# Design review: an antibody Fv against a Blastocatellia DUF4440 protein

The starting Fv covered two strands and their connecting loop on the target, a DUF4440 domain-containing protein from a Blastocatellia bacterium. It also reached a lysine-bearing segment and the N-terminus.

Target sequence: MKSIFAAAALITVLSLCNLTDKLKPSANSNDRQTTTAEKENSEADREAVKNELMKLEKELTDASFAGDISVLARSIADDYVGTGADGSTQTKNQLLASTKPDKVTKSWTITDAQLVSLSKDSAVLTYVQTQLLRNGRTFRARITDTFVKRDGHWLIQAEQQTIMK

Starting design: VH: EVQLLESGGGLVQPGGSLRLSCAASGFTINSYQMMWVRQAPGKGLEWVSGIDQLIDGTVYADSVKGRFTISRDNSKNTLYLQMNSLRAEDTAVYYCAYDKFIPETGYTEMIWGQGTMVTVSS VL: DIQMTQSPSTLSASVGDRVTITCRASQSIYDSLAWYQQKPGKAPKLLIYKASKLQSGVPSRFSGSGSGTEFTLTISSLQPDDFATYYCQQLLYNFTFGQGTKVEIK

Predicted structure:
């Protein structure tokens, strides 16, 4: 039985985005005019979305460590796929079934958060999570989350973890 | 050659304070989690405290929480343990140590200093 | 806190004997356990890490087994150099040691 999974606790999930190369939408193929006010609002809107997603991610991380399945269930998409650092995959149901109160982590922090892409109904956020364990060891991973907006709510559709040294 | 040299032990009255130092050579203390472990005379080993190398996160055994403070000064390559509100049961040899840990294999080795004696007696 | 309980506290044995020391954790620690040997006036020396893996330079007569809550250290044929005190340590939560097992000459 591996001790590493207790430190990673539950953000270990697999992400598979199945996009074909041939179906990429054009970003600028319409009659639309962009004004200066729309440009400035778009940059403010991007920062607001980043802050909203970071807040959601922190709430989900707290819920995951607490074993609060109801919070996870309403913020994770039904078609969710996660990828652990070992290459394993996980569905939403598997993630929820494995979620238990964490007993090994003392605290955690998130640094280097970046909103990699944003569209009307999707976003990609990456960040570094550092966990301090109760034995003083630290565990650090780069996490990339794919969000989708459905019925006005952001949901995590995919997550990838890469263990950092 | 890696060396850890503890100092600052001695005789102190109950309720008193003492600061232990651990001078490291042969490596930099910000490369590993640094720790204190103690051993009362004729008794077993008791882990006391640790400080991690990435975020300076601190952890304490319940027996010392709120009374002891671990810290380090990377410019002096020195680990400290500030001990306040000392009790007779804190009487022990105090070892400085570091956690040589490789997560990929699960390898772990504590590298120990020579220890310094703290006696809490009225 | 995780309690680590070793048994026996003291063990009398002769050179050549097979010695077994047990360590129990109050909760599962998976395989996050180390064994140490300590001689008087010296710092502990690592024997076994990750429950069963032999540290480099440690004689092959030492072995470790177990997972979850119950672990053993075995010395297959006790040598004069093996009279010492042995400690287990859990490394999953805070680093808790067992109370020790003193191995004495019979």
């Amino acid at each position: 039985m591996k001790s590493i999974f207790a430190a990673a606790a539950l953000i270990t999930v697999l992400s598979l985005c199945n996009l074909t190369d041939k179906l990429k939408p054009s970003a600028n193929s319409n009659d639309r005019q962009t004004t200066t006010a729309e440009k400035e609002n778009s940059e403010a809107d991007r920062e607001a979305v980043k802050n909203e997603l970071m807040k959601l991610e922190k709430e989900l991380t707290d819920a995951s460590f607490a074993g609060d399945i109801s919070v996870l269930a309403r913020s994770i998409a039904d078609d969710y796929v996660g990828t652990g650092a070992d290459g394993s995959t996980q569905t939403k149901n598997q993630l929820l079934a494995s979620t238990k109160p964490d007993k090994v982590t003392k605290s955690w922090t998130i640094t280097d958060a970046q909103l990699v892409s944003l569209s009307k109904d999707s976003a990609v956020l990456t960040y570094v999570q550092t966990q301090l364990l109760r034995n003083g060891r630290t565990f650090r991973a780069r996490i990339t989350d794919t969000f989708v907006k459905r019925d006005g709510h952001w949901l995590i559709q995919a997550e990838q973890q890469t263990i950092m040294k | 050659e890696v060396q850890l040299l503890e100092s600052g032990g001695g005789l102190v009255q109950p309720g008193g304070s003492l600061r232990l130092s651990c001078a490291a050579s042969g490596f930099t203390i910000n490369s590993y989690q640094m720790m204190w472990v103690r051993q009362a005379p004729g008794k077993g080993l008791e882990w006391v405290s640790g400080i991690d190398q990435l975020i300076d996160g601190t952890v304490y055994a319940d027996s010392v929480k709120g009374r002891f403070t671990i810290s380090r000064d990377n410019s002096k390559n020195t680990l400290y343990l500030q001990m306040n509100s000392l009790r007779a049961e804190d009487t022990a040899v105090y070892y400085c140590a570091y956690d040589k840990f490789i997560p990929e294999t699960g390898y772990t080795e504590m590298i120990w200093g020579q220890g310094t004696m703290v006696t809490v007696s009225s | 806190d995780i309690q680590m309980t070793q048994s026996p506290s003291t063990l009398s044995a002769s050179v050549g004997d097979r010695v077994t020391i047990t360590c129990r954790a109050s909760q599962s620690i998976y395989d996050s356990l180390a064994w140490y040997q300590q001689k008087p006036g010296k710092a502990p020396k690592l024997l076994i890490y990750k429950a069963s893996k032999l540290q480099s330079g440690v004689p092959s007569r030492f072995s470790g087994s177990g997972s979850g809550t119950e672990f053993t250290l075995t010395i297959s044929s006790l040598q004069p150099d093996d009279f010492a005190t042995y400690y287990c340590q859990q490394l999953l939560y805070n680093f808790t040691f067992g109370q020790g097992t003193k191995v004495e000459i019979k």

Binder residues carry H: or L: for the heavy or light chain, target residues have no prefix, and numbering runs sequentially along each chain. All structures and effects on binding were computational calls, not measurements. Each candidate was built on and compared with the best design so far, called the reference.

## H:E104Y and L:Y93N

For predicted binding, H:E104Y with L:Y93N was a large step backward. L:Tyr93 had packed against Lys103 and Val104 and shared a backbone hydrogen bond with Asn135, while H:Glu104 only grazed Lys165. The candidate could not be placed reliably. Lost aromatic packing was a plausible cause, though neither edit was isolated.

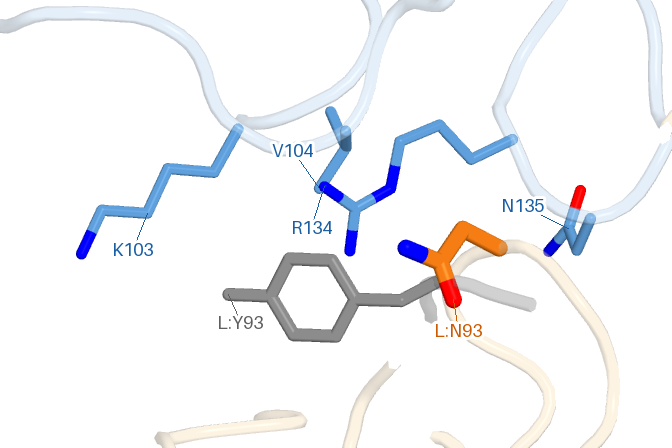
L:Y93N overlaid on the earlier pose, with the old side chain gray, the new one orange, and target residues including Lys103, Val104 and Asn135 blue. Each close-up shows one of several predicted models, with close polar atoms joined by dashes; some don't hold up in repeat predictions, and the text doesn't count them.

## H:D99W and L:L91Q

With H:D99W and L:L91Q, computed binding worsened sharply. H:Asp99 had formed a salt bridge with Arg137, and the L:Leu91 backbone had hydrogen-bonded to Asn135. No dependable pose emerged, but replacing the arginine's charge partner with bulky, neutral tryptophan may have been costly.

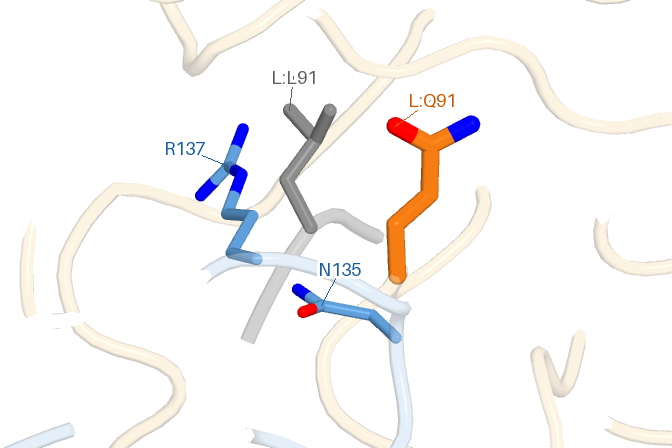
L:L91Q beside Asn135 and Arg137.

## L:S32R

L:S32R made for a far worse predicted binder. L:Ser32 had hydrogen-bonded to Ser3. Arginine's contacts were unresolved, but its long, charged side chain probably could not substitute for a small hydroxyl.

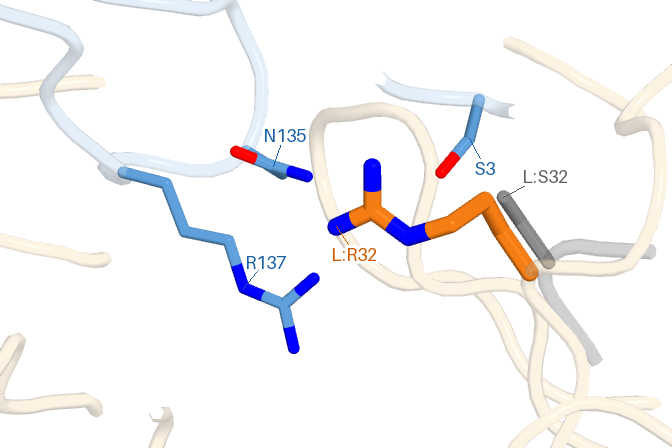
L:S32R overlaid on the earlier pose near Ser3, Asn135 and Arg137.

## H:G57S and H:V59Y

According to the prediction, H:G57S with H:V59Y made the binder worse at holding the target. H:Gly57 had brushed Leu132, and H:Val59 had rested against Arg134 and Gly136. Both residues grew, so crowding was possible, but the new pose was too uncertain to tell.

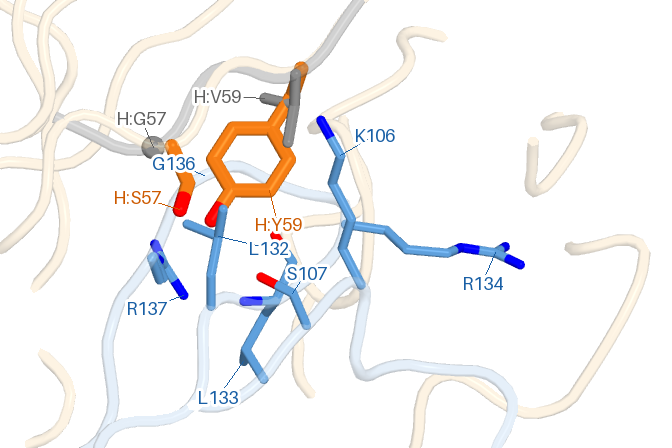
H:G57S and H:V59Y overlaid on the earlier pose near Leu132, Arg134 and Gly136.

## H:E104I and L:L91Q

H:E104I with L:L91Q yielded a binder expected to grip more firmly, and both edits were carried forward. Where glutamate had skimmed Lys165, H:Ile104 found a hydrophobic partner in Ile163. L:Gln91 kept the backbone bond to Asn135 and added packing and a hydrogen bond with Arg137.

The pose also shifted, bringing H:Phe101 and H:Pro103 onto Phe139 and framework H:Trp47 onto Asn135, while H:Gln33 lost its bond to the Asn135 backbone. Neither edit earned sole credit, but the result suggested that H:D99W had caused the earlier setback involving L:L91Q.

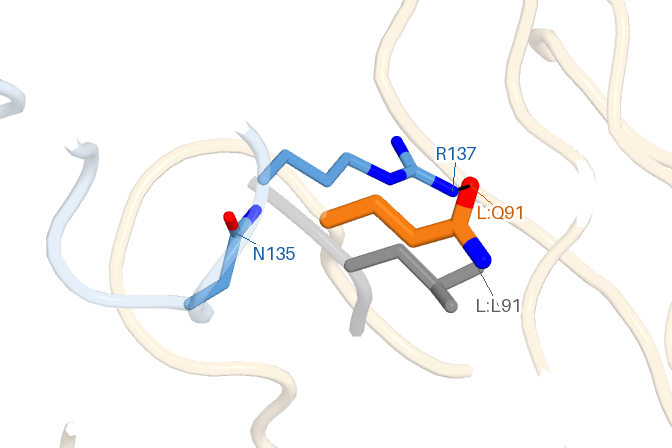
L:L91Q with Asn135 and Arg137.

## H:F101I and L:K50N

In modelled binding, H:F101I with L:K50N fell far behind the new reference. H:Phe101 had lain against Arg137 and Phe139, whereas L:Lys50 had no consistent contact. The candidate lacked a trustworthy pose, but isoleucine may have been a poor replacement for a flat ring against these planar groups.

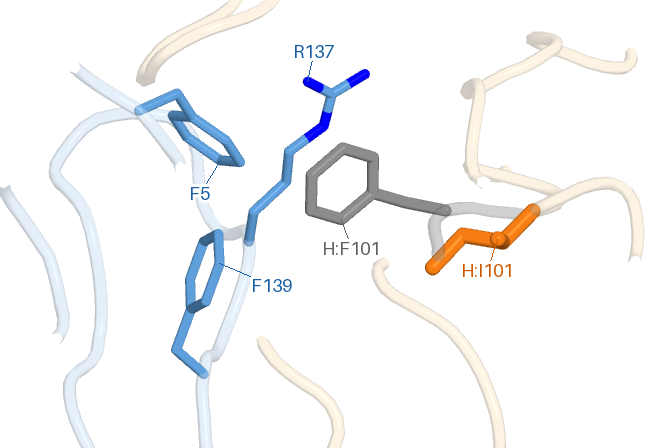
H:F101I overlaid on the earlier pose near Phe5, Arg137 and Phe139.

## H:L54F

With H:L54F, predicted binding improved, and the edit joined the reference. Leucine had scarcely reached Thr138, whereas H:Phe54 packed against both Thr138 and Arg140. Nearby, H:Asp52 gained a hydrogen bond to Thr138. The larger ring apparently covered this strand more fully.

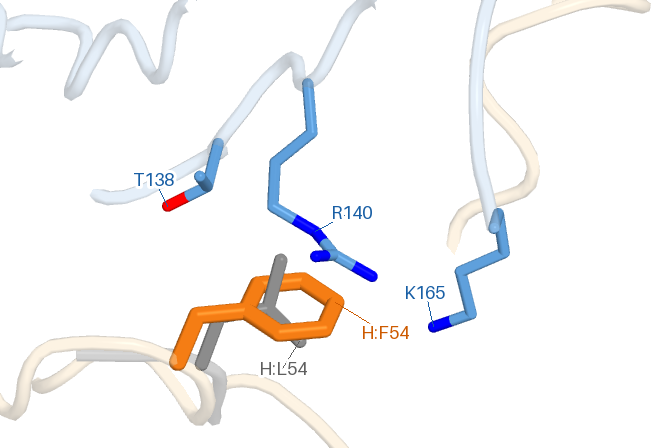
H:L54F beside Thr138, Arg140 and Lys165.

## L:N94H and L:F95R

Against the target, L:N94H with L:F95R made for a much poorer binder in the prediction. L:Phe95 had packed against Asn135 and Arg137, while L:Asn94 only brushed Arg134 and Asn135. No reliable placement followed. Putting a positive charge near Arg137 could have added repulsion to a loss of packing.

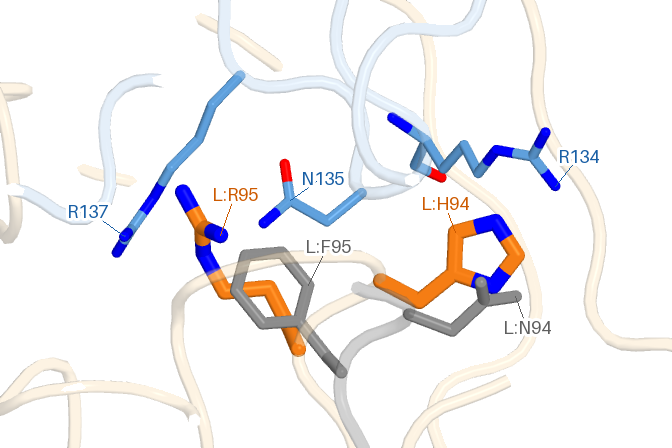
L:N94H and L:F95R overlaid on the earlier pose near Arg134, Asn135 and Arg137.

## H:S31D and H:G57D

H:S31D with H:G57D was predicted to weaken the binder's hold. H:Asp57 went beyond glycine's light touch on Leu132, packing against it and forming a salt bridge with Lys106. Position H:31 had no stable contact before or after. Elsewhere, the L:Leu92 backbone gained a bond to Asn135, but H:Val59 left Arg134, and hydrogen bonds from H:Gln33 to Gly136 and L:Gln91 to Arg137 disappeared. A new salt bridge thus did not guarantee a net gain.

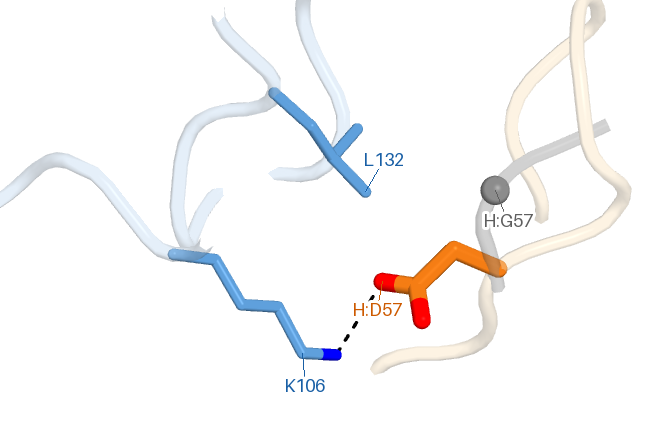
H:G57D beside Lys106 and Leu132.

## L:Y93D and L:N94Y

L:Y93D with L:N94Y yielded a far looser computed grip. L:Tyr93 had covered Lys103 and Val104, while L:Asn94 was peripheral. The new contacts could not be established. This second setback on removing L:Tyr93 suggested that its ring mattered, although both cases included another edit.

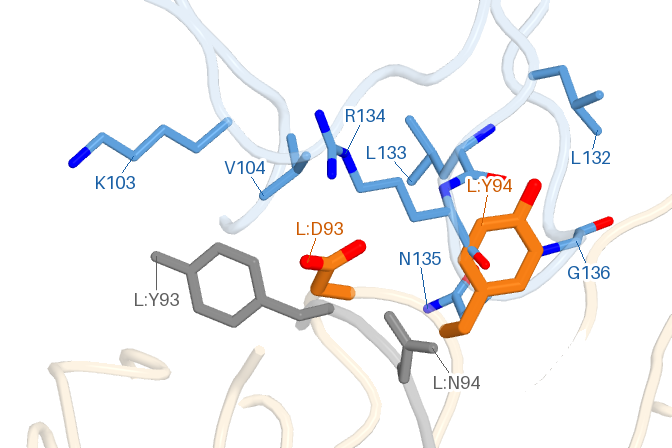
L:Y93D and L:N94Y overlaid on the earlier pose near Lys103, Val104, Arg134 and Asn135.

## H:D52N

In terms of predicted binding, H:D52N was a step backward. Asparagine kept the Leu132 packing but hydrogen-bonded to the Gly136 backbone instead of Thr138. H:Ile55 and L:Tyr93 gained packing, while H:Val59 and L:Gln91 lost some and L:Tyr93 lost a bond to Asn135. An amide can donate hydrogen bonds where a carboxylate only accepts, which may have redirected this network.

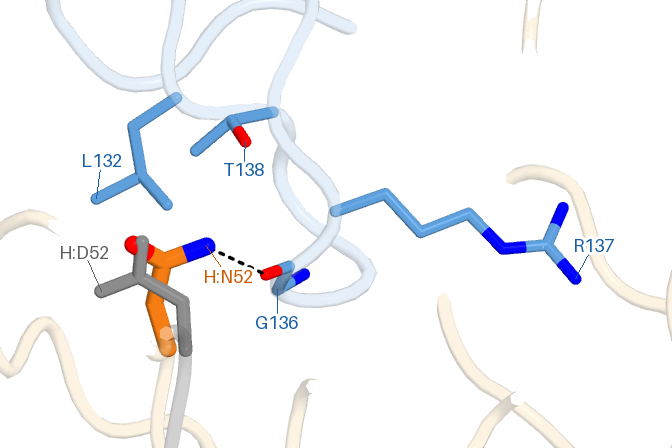
H:D52N near Leu132, Gly136 and Thr138, with the old binder overlaid on the new pose.

## H:M110A and L:L92I

With H:M110A and L:L92I, modelled binding improved, and both edits were kept. L:Ile92 packed against Ile4 and Val104 just as leucine had, and neither residue at H:110 steadily touched the target. The H:Gln33 bond to Gly136 and the L:Gln91 bond to Arg137 were lost. The contacts did not explain the gain.

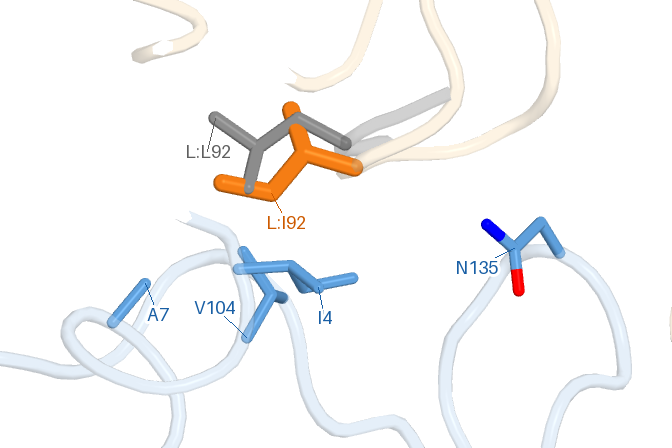
L:L92I beside Ile4, Val104 and Asn135.

## H:P103L and L:F95E

H:P103L with L:F95E made for a far weaker predicted binder. H:Pro103 had rested on Phe139, and L:Phe95 on Asn135 and Arg137. The candidate found no convincing pose. Losing proline's rigidity or phenylalanine's ring may have outweighed any attraction between glutamate and Arg137.

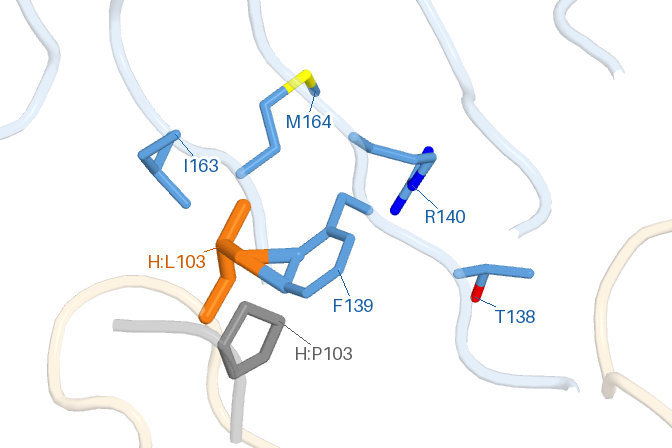
H:P103L near Phe139, Arg140 and Ile163.

## H:F101Y

According to the prediction, H:F101Y left the binder about as good at holding the target, and the reference stood. Tyrosine kept the Arg137 packing but lost that with Phe139, suggesting that a ring against the arginine was the more important feature.

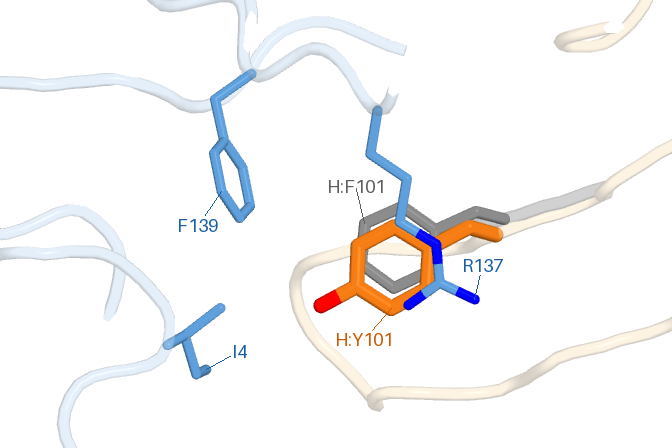
H:F101Y beside Ile4, Arg137 and Phe139.

## H:D52N and L:N94S

H:D52N with L:N94S yielded a binder expected to grip less firmly. H:Asn52 packed against Leu132 and Thr138 but again traded the Thr138 hydrogen bond for one to the Gly136 backbone. L:Ser94, like asparagine, only grazed Arg134 and Asn135. Given its earlier result alone, H:D52N was the likelier cause.

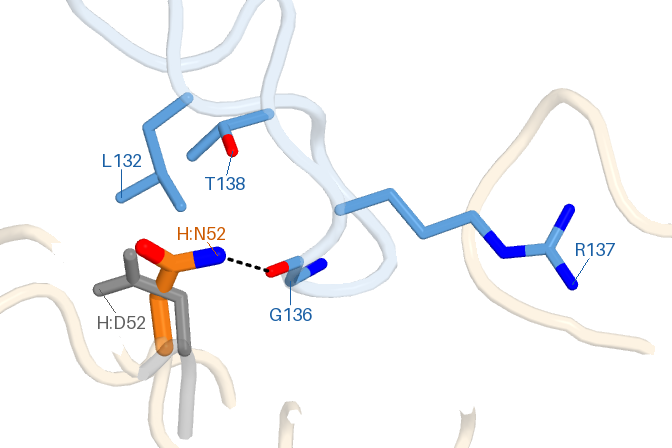
H:D52N beside Leu132, Gly136 and Thr138.

## H:L54F, H:E104I, H:M110A, L:L91Q and L:L92I together

The best design carried these five edits. Its predicted binding was far better than the starting design's, with moderate confidence in the modelled interface.

Final design: VH: EVQLLESGGGLVQPGGSLRLSCAASGFTINSYQMMWVRQAPGKGLEWVSGIDQFIDGTVYADSVKGRFTISRDNSKNTLYLQMNSLRAEDTAVYYCAYDKFIPITGYTEAIWGQGTMVTVSS VL: DIQMTQSPSTLSASVGDRVTITCRASQSIYDSLAWYQQKPGKAPKLLIYKASKLQSGVPSRFSGSGSGTEFTLTISSLQPDDFATYYCQQQIYNFTFGQGTKVEIK

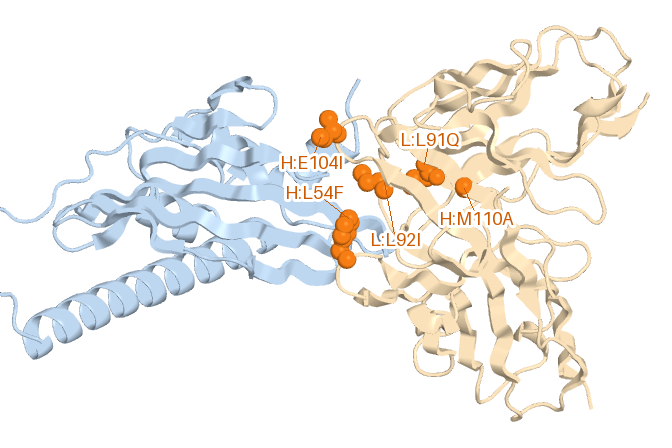
The final complex, with the target pale blue, the binder pale orange and the edited side chains as orange spheres.

The predictions favored a binder that surrounded Asn135 and Arg137, with an acid at H:99, aromatic rings at H:101 and L:95, and backbone hydrogen bonds from L:Gln91 and L:Tyr93. Along the strand, they preferred aspartate at H:52 for Thr138 and phenylalanine at H:54 for Thr138 and Arg140, both supported by single edits. Paired edits gave less direct support for packing at the flanks: H:Pro103 on Phe139, H:Ile104 on Ile163, and L:Ile92 and L:Tyr93 around Val104.

The predictions disfavored arginine at L:32 and asparagine at H:52. With less certain attribution, they also argued against enlarging H:Gly57 or H:Val59, putting tryptophan at H:99, placing either charge at L:95, or removing the rings at L:93 and H:101.